Designing a nanobody against maleylpyruvate isomerase

How do you grip a protein surface where greasy and polar groups lie side by side? That is our problem on the GST C-terminal domain of maleylpyruvate isomerase from Ralstonia sp. The site is mostly helical, with aromatic and aliphatic side chains interspersed with arginine, asparagine and threonine, and covering a polar group costs it the water around it. All the structures and outcomes we discuss come from computational prediction, and none from experiment.

Here is the target: DADGRQRVRALAAIVGCDIHPINNRRILEYLRKTFGADEAAINAWCGTWISAGFDAYEALLAVDPKRGRYSFGDTPTLADCYLVPQVESARRFQVDLTPYPLIRAVDAACGELDAFRRAAPAAQPDSA

And here is the starting nanobody: QVQLVESGGGSVQAGGSLRLSCAASGVTSRTLFMGWFRQAPGKQREFVAAILLGPGLTYYADSVKGRFTITRDNAKNTMYLQMDSLKPEDTAVYYCNAGDVTRGGGIEEYWGQGTQVTVSS

A model of the two together, with the target as the first chain:
Amino acid sequence: DADGRQRVRALAAIVGCDIHPINNRRILEYLRKTFGADEAAINAWCGTWISAGFDAYEALLAVDPKRGRYSFGDTPTLADCYLVPQVESARRFQVDLTPYPLIRAVDAACGELDAFRRAAPAAQPDSA
Amino acid sequence: QVQLVESGGGSVQAGGSLRLSCAASGVTSRTLFMGWFRQAPGKQREFVAAILLGPGLTYYADSVKGRFTITRDNAKNTMYLQMDSLKPEDTAVYYCNAGDVTRGGGIEEYWGQGTQVTVSS
């Protein structure tokens, strides 16, 4: 319904509008090249913005009475398609996920799905 | 739009100290960093120091590590560069800079007008 579609878009926007643009490769390369940021600094940078976005995402999940097995209800939506790769990125950047039990539960449920399992970064050839 | 105004430049003898200030307006949640660059006559502008506004981390060019300290007063939107143990090779125009993230994921940089620092031997 219209309320559900708007909530799904709001969740997806946290990842796609609030996290991805700040942590994209072009910005990370600028930090490395111009300021000499090392890997610890890159992890801290990415972690700062991922944590801010996950704080908001987790809060939205916690207050939603229609929350189910996934981000919205019991069927995966666009929100889960944005969330799952972001959780994998959070792990690569060593973000502490302890504060995000609802996000972790949704990620785990998505990981049981064949389509998400095949698309997972760990199942892909190593690439840039 | 970010606007930056430097102050605090001047002349000093080698071994001396100066403190540069950069008053900023228009800083928003899209502003990623603030920093200092410098340009000596006939040379390319080079990085001096920066602070990443999210995590608060600071970075310095190798040539100034241990001698320069960048700090920021969030309440005043003012960034400082404390320059100690100055050397003649630190002579340059010093520019305050800031970078915003664009909607396309790039960086839009803003620059002040520059302040002259002259270190005599």

We number each chain sequentially, without an antibody numbering scheme. At the outset, the nanobody's CDR1 loop lies against the target's Ile22, Ile27, Tyr30, Phe35 and Trp45. CDR2 covers target residues from Phe35 to Thr48, CDR3 meets the stretch from Pro21 to Tyr30, and the framework touches the target's Thr34 and Phe35. Each candidate makes one or two swaps in the best nanobody so far, which we call the reference, and is judged against it.

1. We begin with Y59D in CDR2 and G105F in CDR3, and predicted binding is far weaker. In the reference, the binder's Tyr59 rests on the target's Phe35, Ala37 and Ala41, while its Gly105 backbone hydrogen-bonds to target Asn24. The candidate cannot be placed reliably. A charge beside nonpolar groups could be costly, as could a ring replacing glycine, but we cannot separate the two.

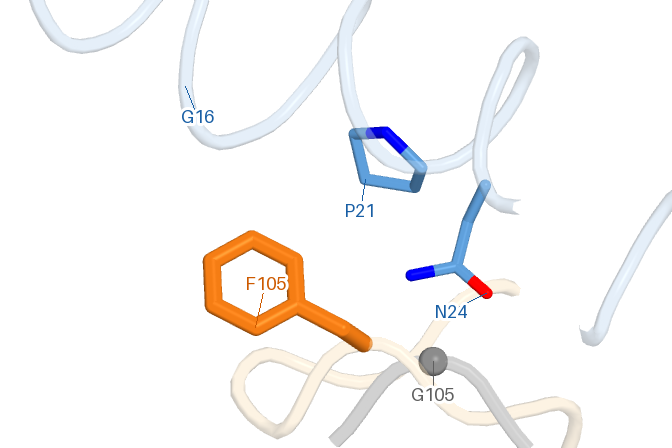
G105F near target Gly16, Pro21 and Asn24, with the old side chain gray, the new one orange and the target's residues blue. Here and below, any dashes link polar atoms that lie close in one sampled model; the discussion ignores those that don't recur across predictions.

2. Next come G54R in CDR2 and I107L in CDR3, which leave predicted binding about the same. The binder's Gly54 only grazes the target, whereas arginine lies against target Trp49. Leucine meets the target's Ile27 and Tyr30 just as isoleucine does. An added contact, then, need not bring a gain, and we keep the starting design.

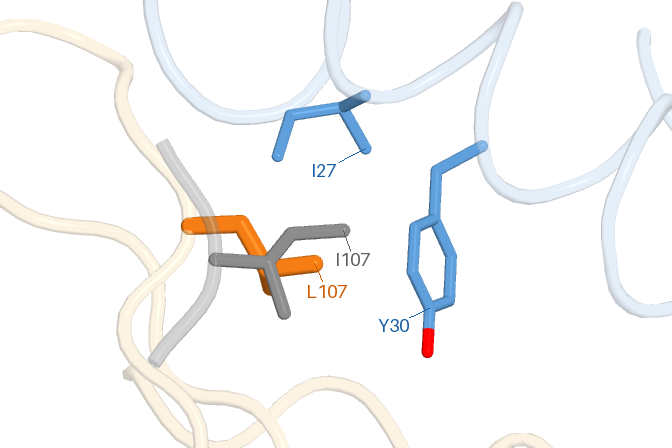
I107L beside the target's Ile27 and Tyr30.

3. L32R, alone in CDR1, is predicted to improve binding. Leucine touches the target's Ile22, Ile27 and Trp45; arginine keeps Ile22 and Trp45 but trades Ile27 for Trp49. Why put a charge here? Arginine has a hydrocarbon stem and a flat, positive tip that can sit against aromatic rings, which plausibly suits these tryptophans. This candidate becomes the reference.

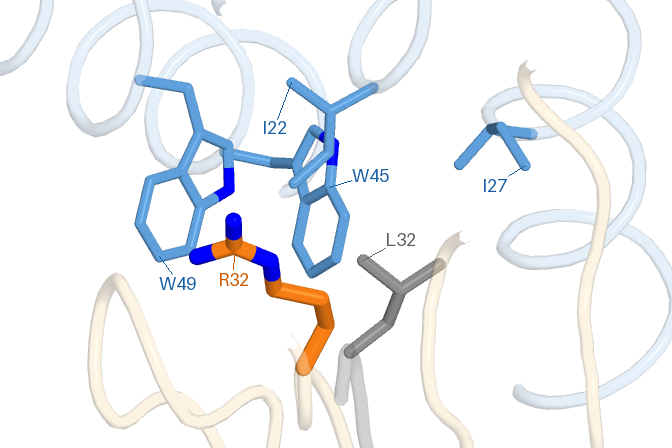
L32R with target Ile22, Ile27, Trp45 and Trp49.

4. Pairing R32K in CDR1 with G105D in CDR3 is computed to be unfavorable. Lysine retains arginine's target partners. The binder's Gly105, whose backbone now bonds to target Arg26, gives way to an aspartate that touches target Pro21 and hydrogen-bonds to Asn24. Binder Pro55 also picks up target Thr48. Perhaps these additions cannot repay the loss of the backbone bond or of arginine's flat tip.

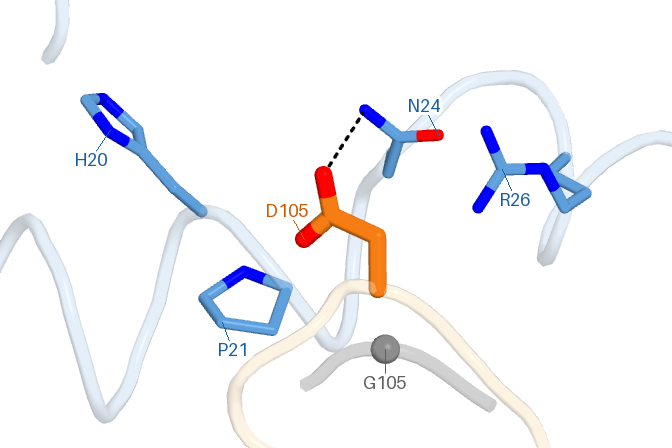
G105D among target His20, Pro21, Asn24 and Arg26.

5. With R32N and F33R, both in CDR1, predicted binding is much weaker. The reference sets its Arg32 against the target's Ile22, Trp45 and Trp49, and its Phe33 against target Tyr30 and Phe35. No trustworthy arrangement emerges for the candidate, so we can only suspect that asparagine is too short, or that the neighboring position needs its ring.

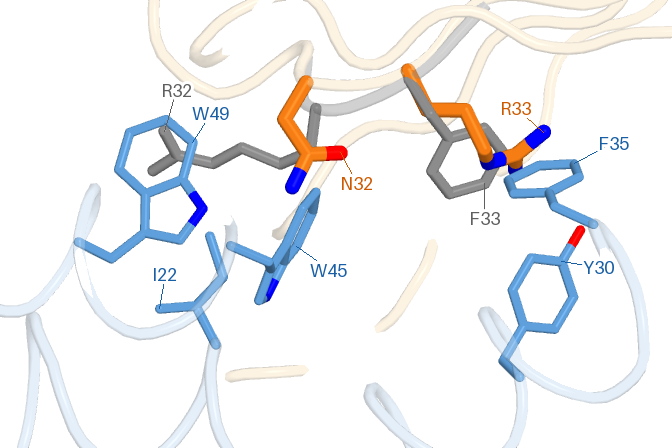
R32N and F33R laid onto the earlier design's pose, with target Ile22, Tyr30, Phe35, Trp45 and Trp49.

6. G54R returns by itself and is predicted to weaken binding. Where glycine skims the target's Thr48 and Trp49, arginine settles against both, but the adjacent binder residue, Pro55, loses target Trp45. The new contacts may come at the neighbor's expense. Notice that the earlier, neutral result with this swap involves a different reference and a second swap.

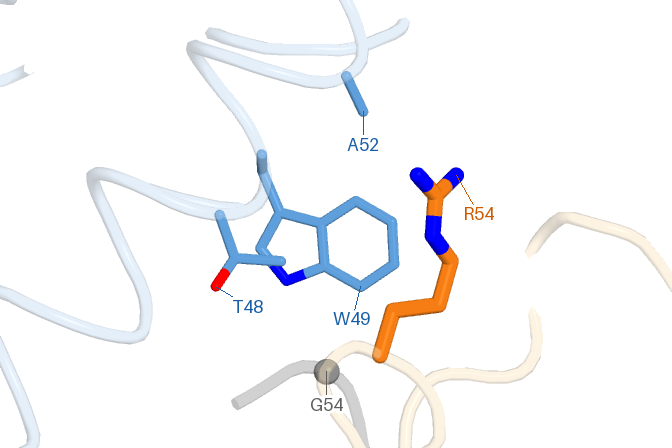
G54R near the target's Thr48, Trp49 and Ala52.

7. G54L puts an uncharged side chain at the same CDR2 position and is predicted to impair binding. Leucine reaches target Trp49, and again the binder's Pro55 comes away from target Trp45. The same loss with such different chemistry suggests that this loop, as it stands, has trouble accommodating the extra bulk.

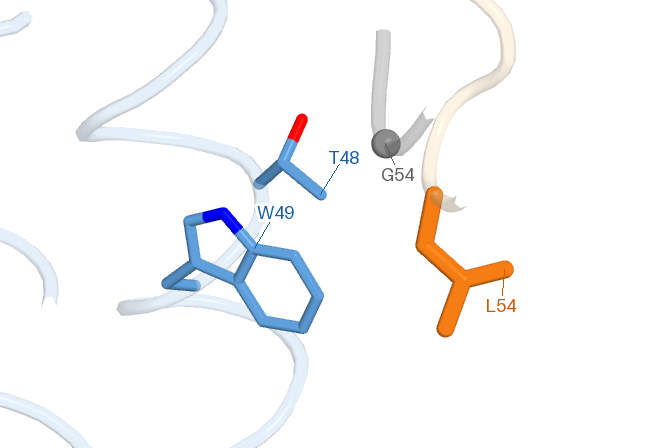
G54L beside target Thr48 and Trp49.

8. Now we combine G54F in CDR2 with E109S in CDR3, and predicted binding is weaker. The reference's Glu109 both leans on target Tyr30 and hydrogen-bonds to it, while its Gly54 hardly engages. Serine may fall short of that tyrosine, and phenylalanine may disturb CDR2, but the candidate's placement is too uncertain to tell.

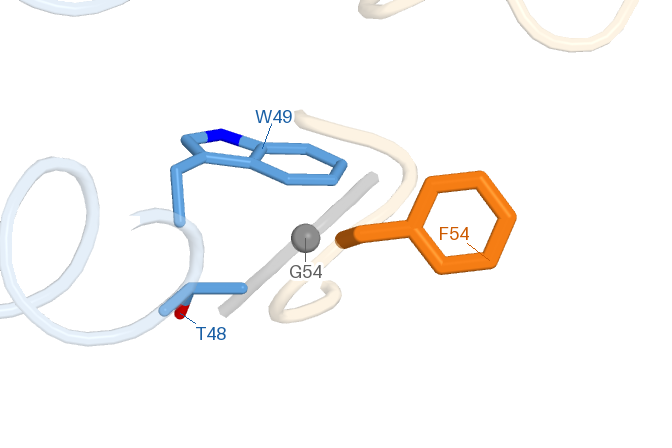
G54F with the target's Thr48 and Trp49.

9. Two CDR2 swaps, P55F and Y59S, are together computed to be unfavorable. Phenylalanine touches target Thr48 in place of proline's partners, Ala44 and Trp45. Serine hydrogen-bonds to the backbone of target Phe35 but gives up tyrosine's spread across Phe35, Gly36, Ala37 and Ala41. Binder Leu57 also shifts from target Ala41 to Ala44. Lost nonpolar coverage is a likely cost.

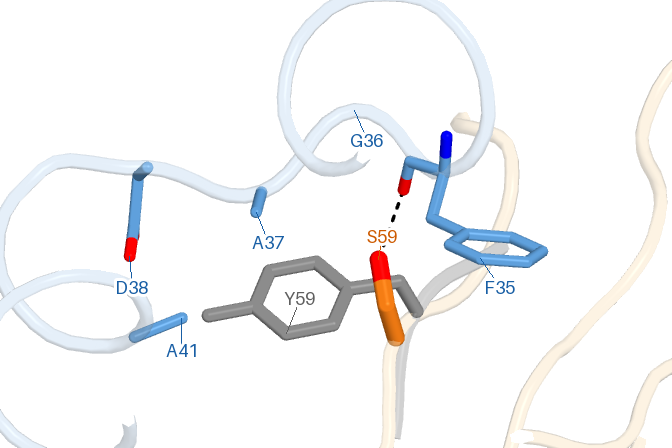
Y59S with target Phe35, Gly36, Ala37, Asp38 and Ala41.

10. P55Q in CDR2 with I107R in CDR3 is predicted to weaken binding. In the reference, proline sits on the target's Ala44 and Trp45, and isoleucine on its Ile27 and Tyr30. Both swaps bring polar groups into largely nonpolar contacts, but without a dependable model of the complex we cannot assign the blame to either.

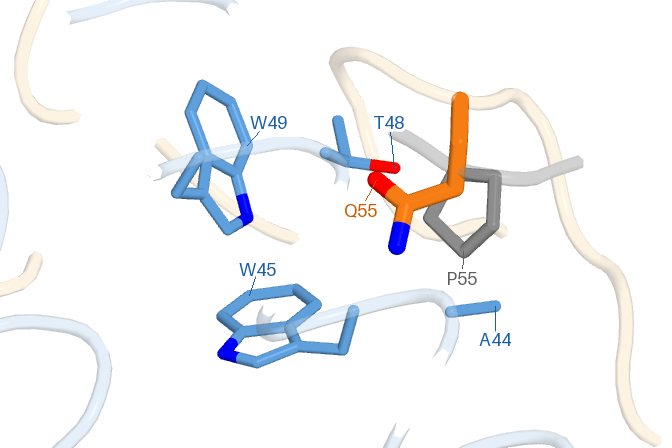
P55Q near target Ala44, Trp45, Thr48 and Trp49.

11. With F33W in CDR1 and G106W in CDR3, predicted binding is stronger. The binder's Trp33 keeps phenylalanine's hold on target Tyr30 and Phe35 and extends to Leu31. Its Trp106 lies against target Arg26, which glycine only brushes. Fuller hydrophobic packing could explain the gain, and so could a ring beside a positive charge. We carry both swaps forward.

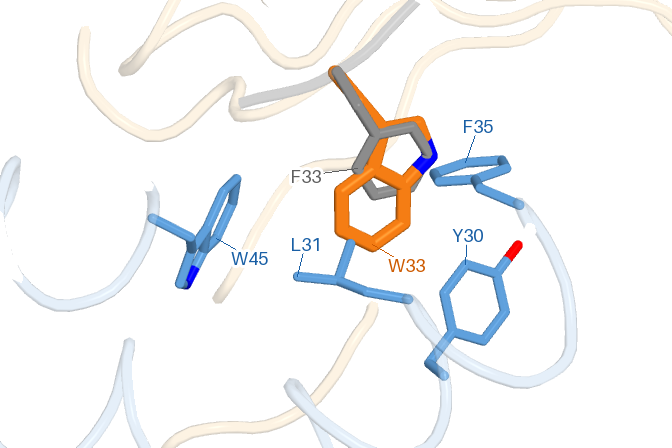
F33W among the target's Tyr30, Leu31, Phe35 and Trp45.

12. Y59F removes a hydroxyl from CDR2 and is predicted to strengthen binding. The ring still covers the target's Phe35, Ala37 and Ala41, and binder Pro55 gains contact with target Thr48. Since the ring's partners are unchanged, the contacts explain little; possibly the hydroxyl is costly to strip of water on this nonpolar patch. The swap joins the reference.

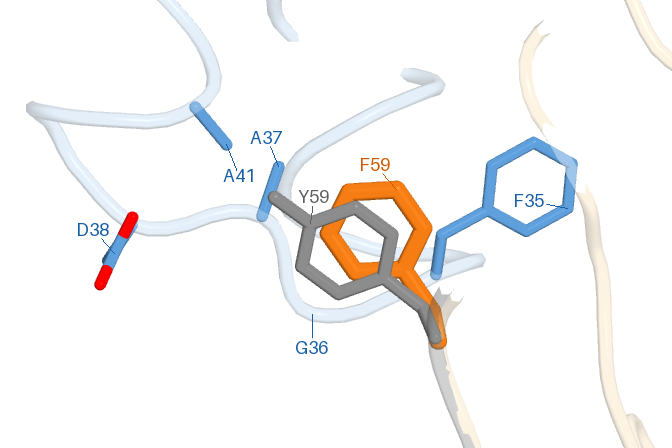
Y59F beside target Phe35, Gly36, Ala37, Asp38 and Ala41.

13. G54K and P55Q, adjacent in CDR2, are computed to be favorable. Lysine rests on target Trp49, which glycine scarcely reaches. Glutamine preserves proline's contacts with target Trp45 and Thr48 and adds a hydrogen bond to Thr48. Recall that arginine or leucine at binder position 54 costs the neighboring proline its Trp45 contact in candidates 6 and 7. Replacing that rigid proline may let the loop reach both tryptophans, although neither swap is tested alone. Both stay.

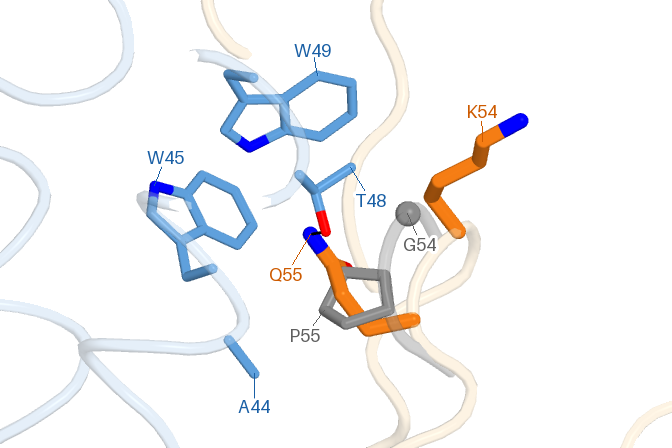
P55Q and G54K with target Ala44, Trp45, Thr48 and Trp49.

14. The single CDR1 swap W33L is predicted to impair binding severely. Leucine touches the same target residues as tryptophan does in this reference: Tyr30, Leu31, Phe35 and Trp45. Binder Val101 even gains target Trp45, and the binder's Gly104 backbone bonds to target Arg26. The partners alone do not explain the drop. Presumably a broad, flat ring fills this space much better than a small branched chain.

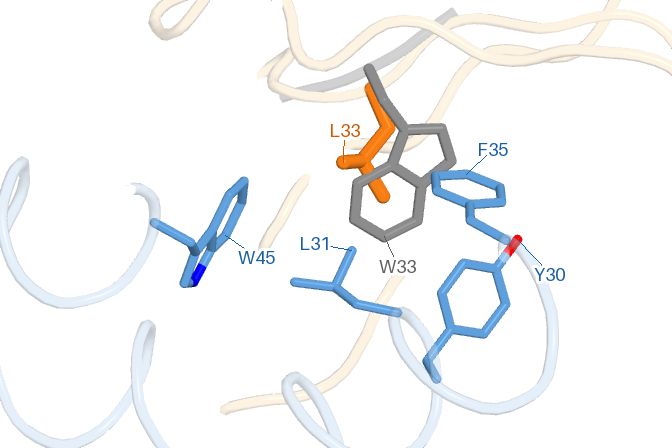
W33L among target Tyr30, Leu31, Phe35 and Trp45.

15. For L52H in CDR2 plus G105L in CDR3, predicted binding is far weaker. The reference's Leu52 nestles against target Phe35 and Trp45, and its Gly105 backbone bonds to target Asn24 and Arg26. We get no reliable picture of the candidate's interface. Histidine may be too polar for that aromatic patch, or leucine may distort the CDR3 backbone.

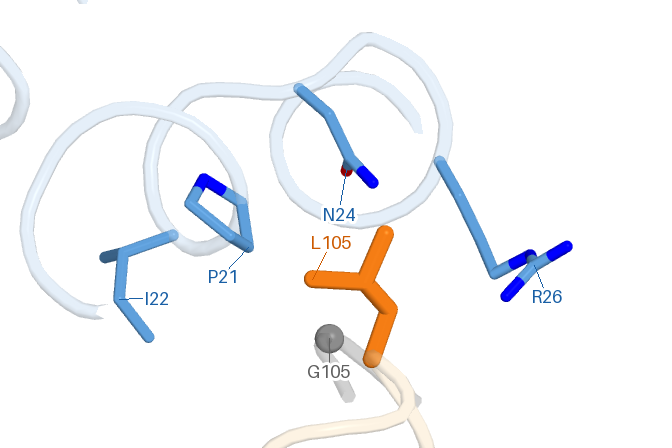
G105L near the target's Pro21, Ile22, Asn24 and Arg26.

16. L57I in CDR2 and G105Y in CDR3 are computed to be strongly unfavorable. Isoleucine keeps leucine's contact with target Ala41. Tyrosine reaches target Pro21 and retains the backbone bond to Arg26, but the bond to Asn24 disappears. Glycine allows backbone shapes that other residues resist, so its loss is the likelier cause, though the second swap may contribute.

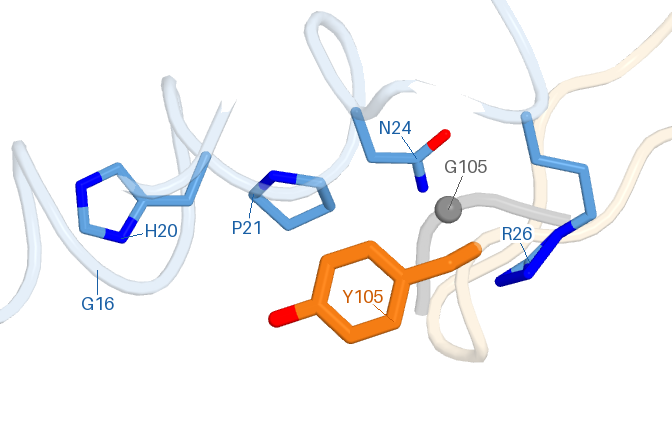
G105Y with target Gly16, His20, Pro21, Asn24 and Arg26.

17. K54H and Q55W bring rings into CDR2 and are predicted to weaken binding greatly. Histidine, like lysine, meets target Trp49. Tryptophan spreads over the target's Ala44, Trp45 and Thr48 without glutamine's hydrogen bond, and binder Leu52 loses target Phe35. The added bulk may shift the loop out of a better fit.

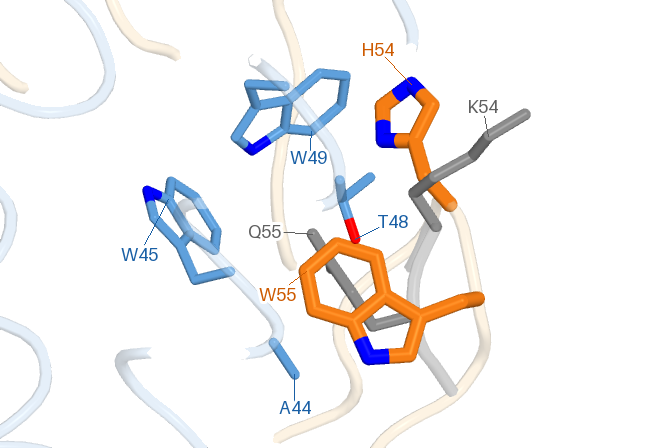
Q55W and K54H beside target Ala44, Trp45, Thr48 and Trp49.

18. With R103A and G104D in CDR3, predicted binding is essentially unchanged. Before and after, binder position 103 only skirts the target's Cys17 and Pro21, and position 104 its Pro21, Asn24 and Arg26. Such marginal contact probably explains why a sizable change in charge matters so little. The reference stands.

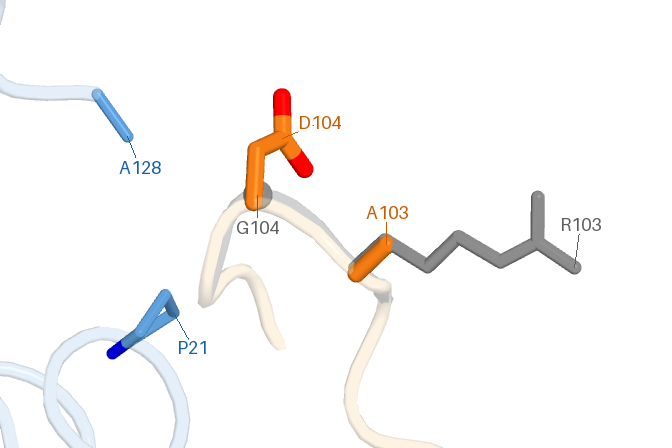
G104D and R103A with target Pro21 and Ala128.

Our best design overall is therefore candidate 13, carrying L32R, F33W, G54K, P55Q, Y59F and G106W. Its predicted binding is far stronger than that of the starting nanobody, and its interface is modelled with confidence.

Here is its sequence: QVQLVESGGGSVQAGGSLRLSCAASGVTSRTRWMGWFRQAPGKQREFVAAILLKQGLTFYADSVKGRFTITRDNAKNTMYLQMDSLKPEDTAVYYCNAGDVTRGGWIEEYWGQGTQVTVSS

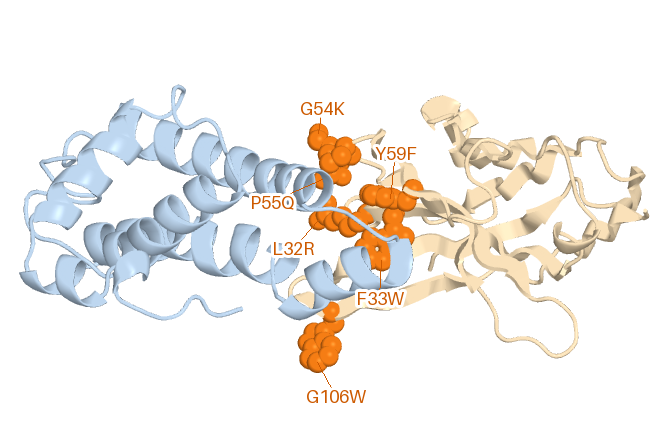
The whole final complex, with the target pale blue, the binder pale orange and the side chains that differ from the start as orange spheres.

So what does this target want from a binder? The predictions favor a broad aromatic ring at binder position 33, where tryptophan covers the target's Tyr30, Leu31, Phe35 and Trp45. They favor arginine at 32, reaching target Trp45 and Trp49, and phenylalanine at 59, over target Phe35, Ala37 and Ala41. Single swaps support each of these choices. Lysine at 54 with a hydrogen-bonding glutamine at 55 is favored as a pair, while tryptophan at 106, against target Arg26, is supported only alongside F33W.

Around these, the best model keeps the binder's nonpolar Phe37, Phe47, Ala50, Leu52, Leu57, Val101 and Ile107, with hydrogen bonds from its Gly105 backbone and Glu109. Every candidate that replaces Gly105 has weaker predicted binding, though each carries another swap, so glycine is the cautious choice. The predictions also argue against shrinking position 33, enlarging 54 while proline remains at 55, or putting rings at both 54 and 55, and less directly against small polar residues at 59.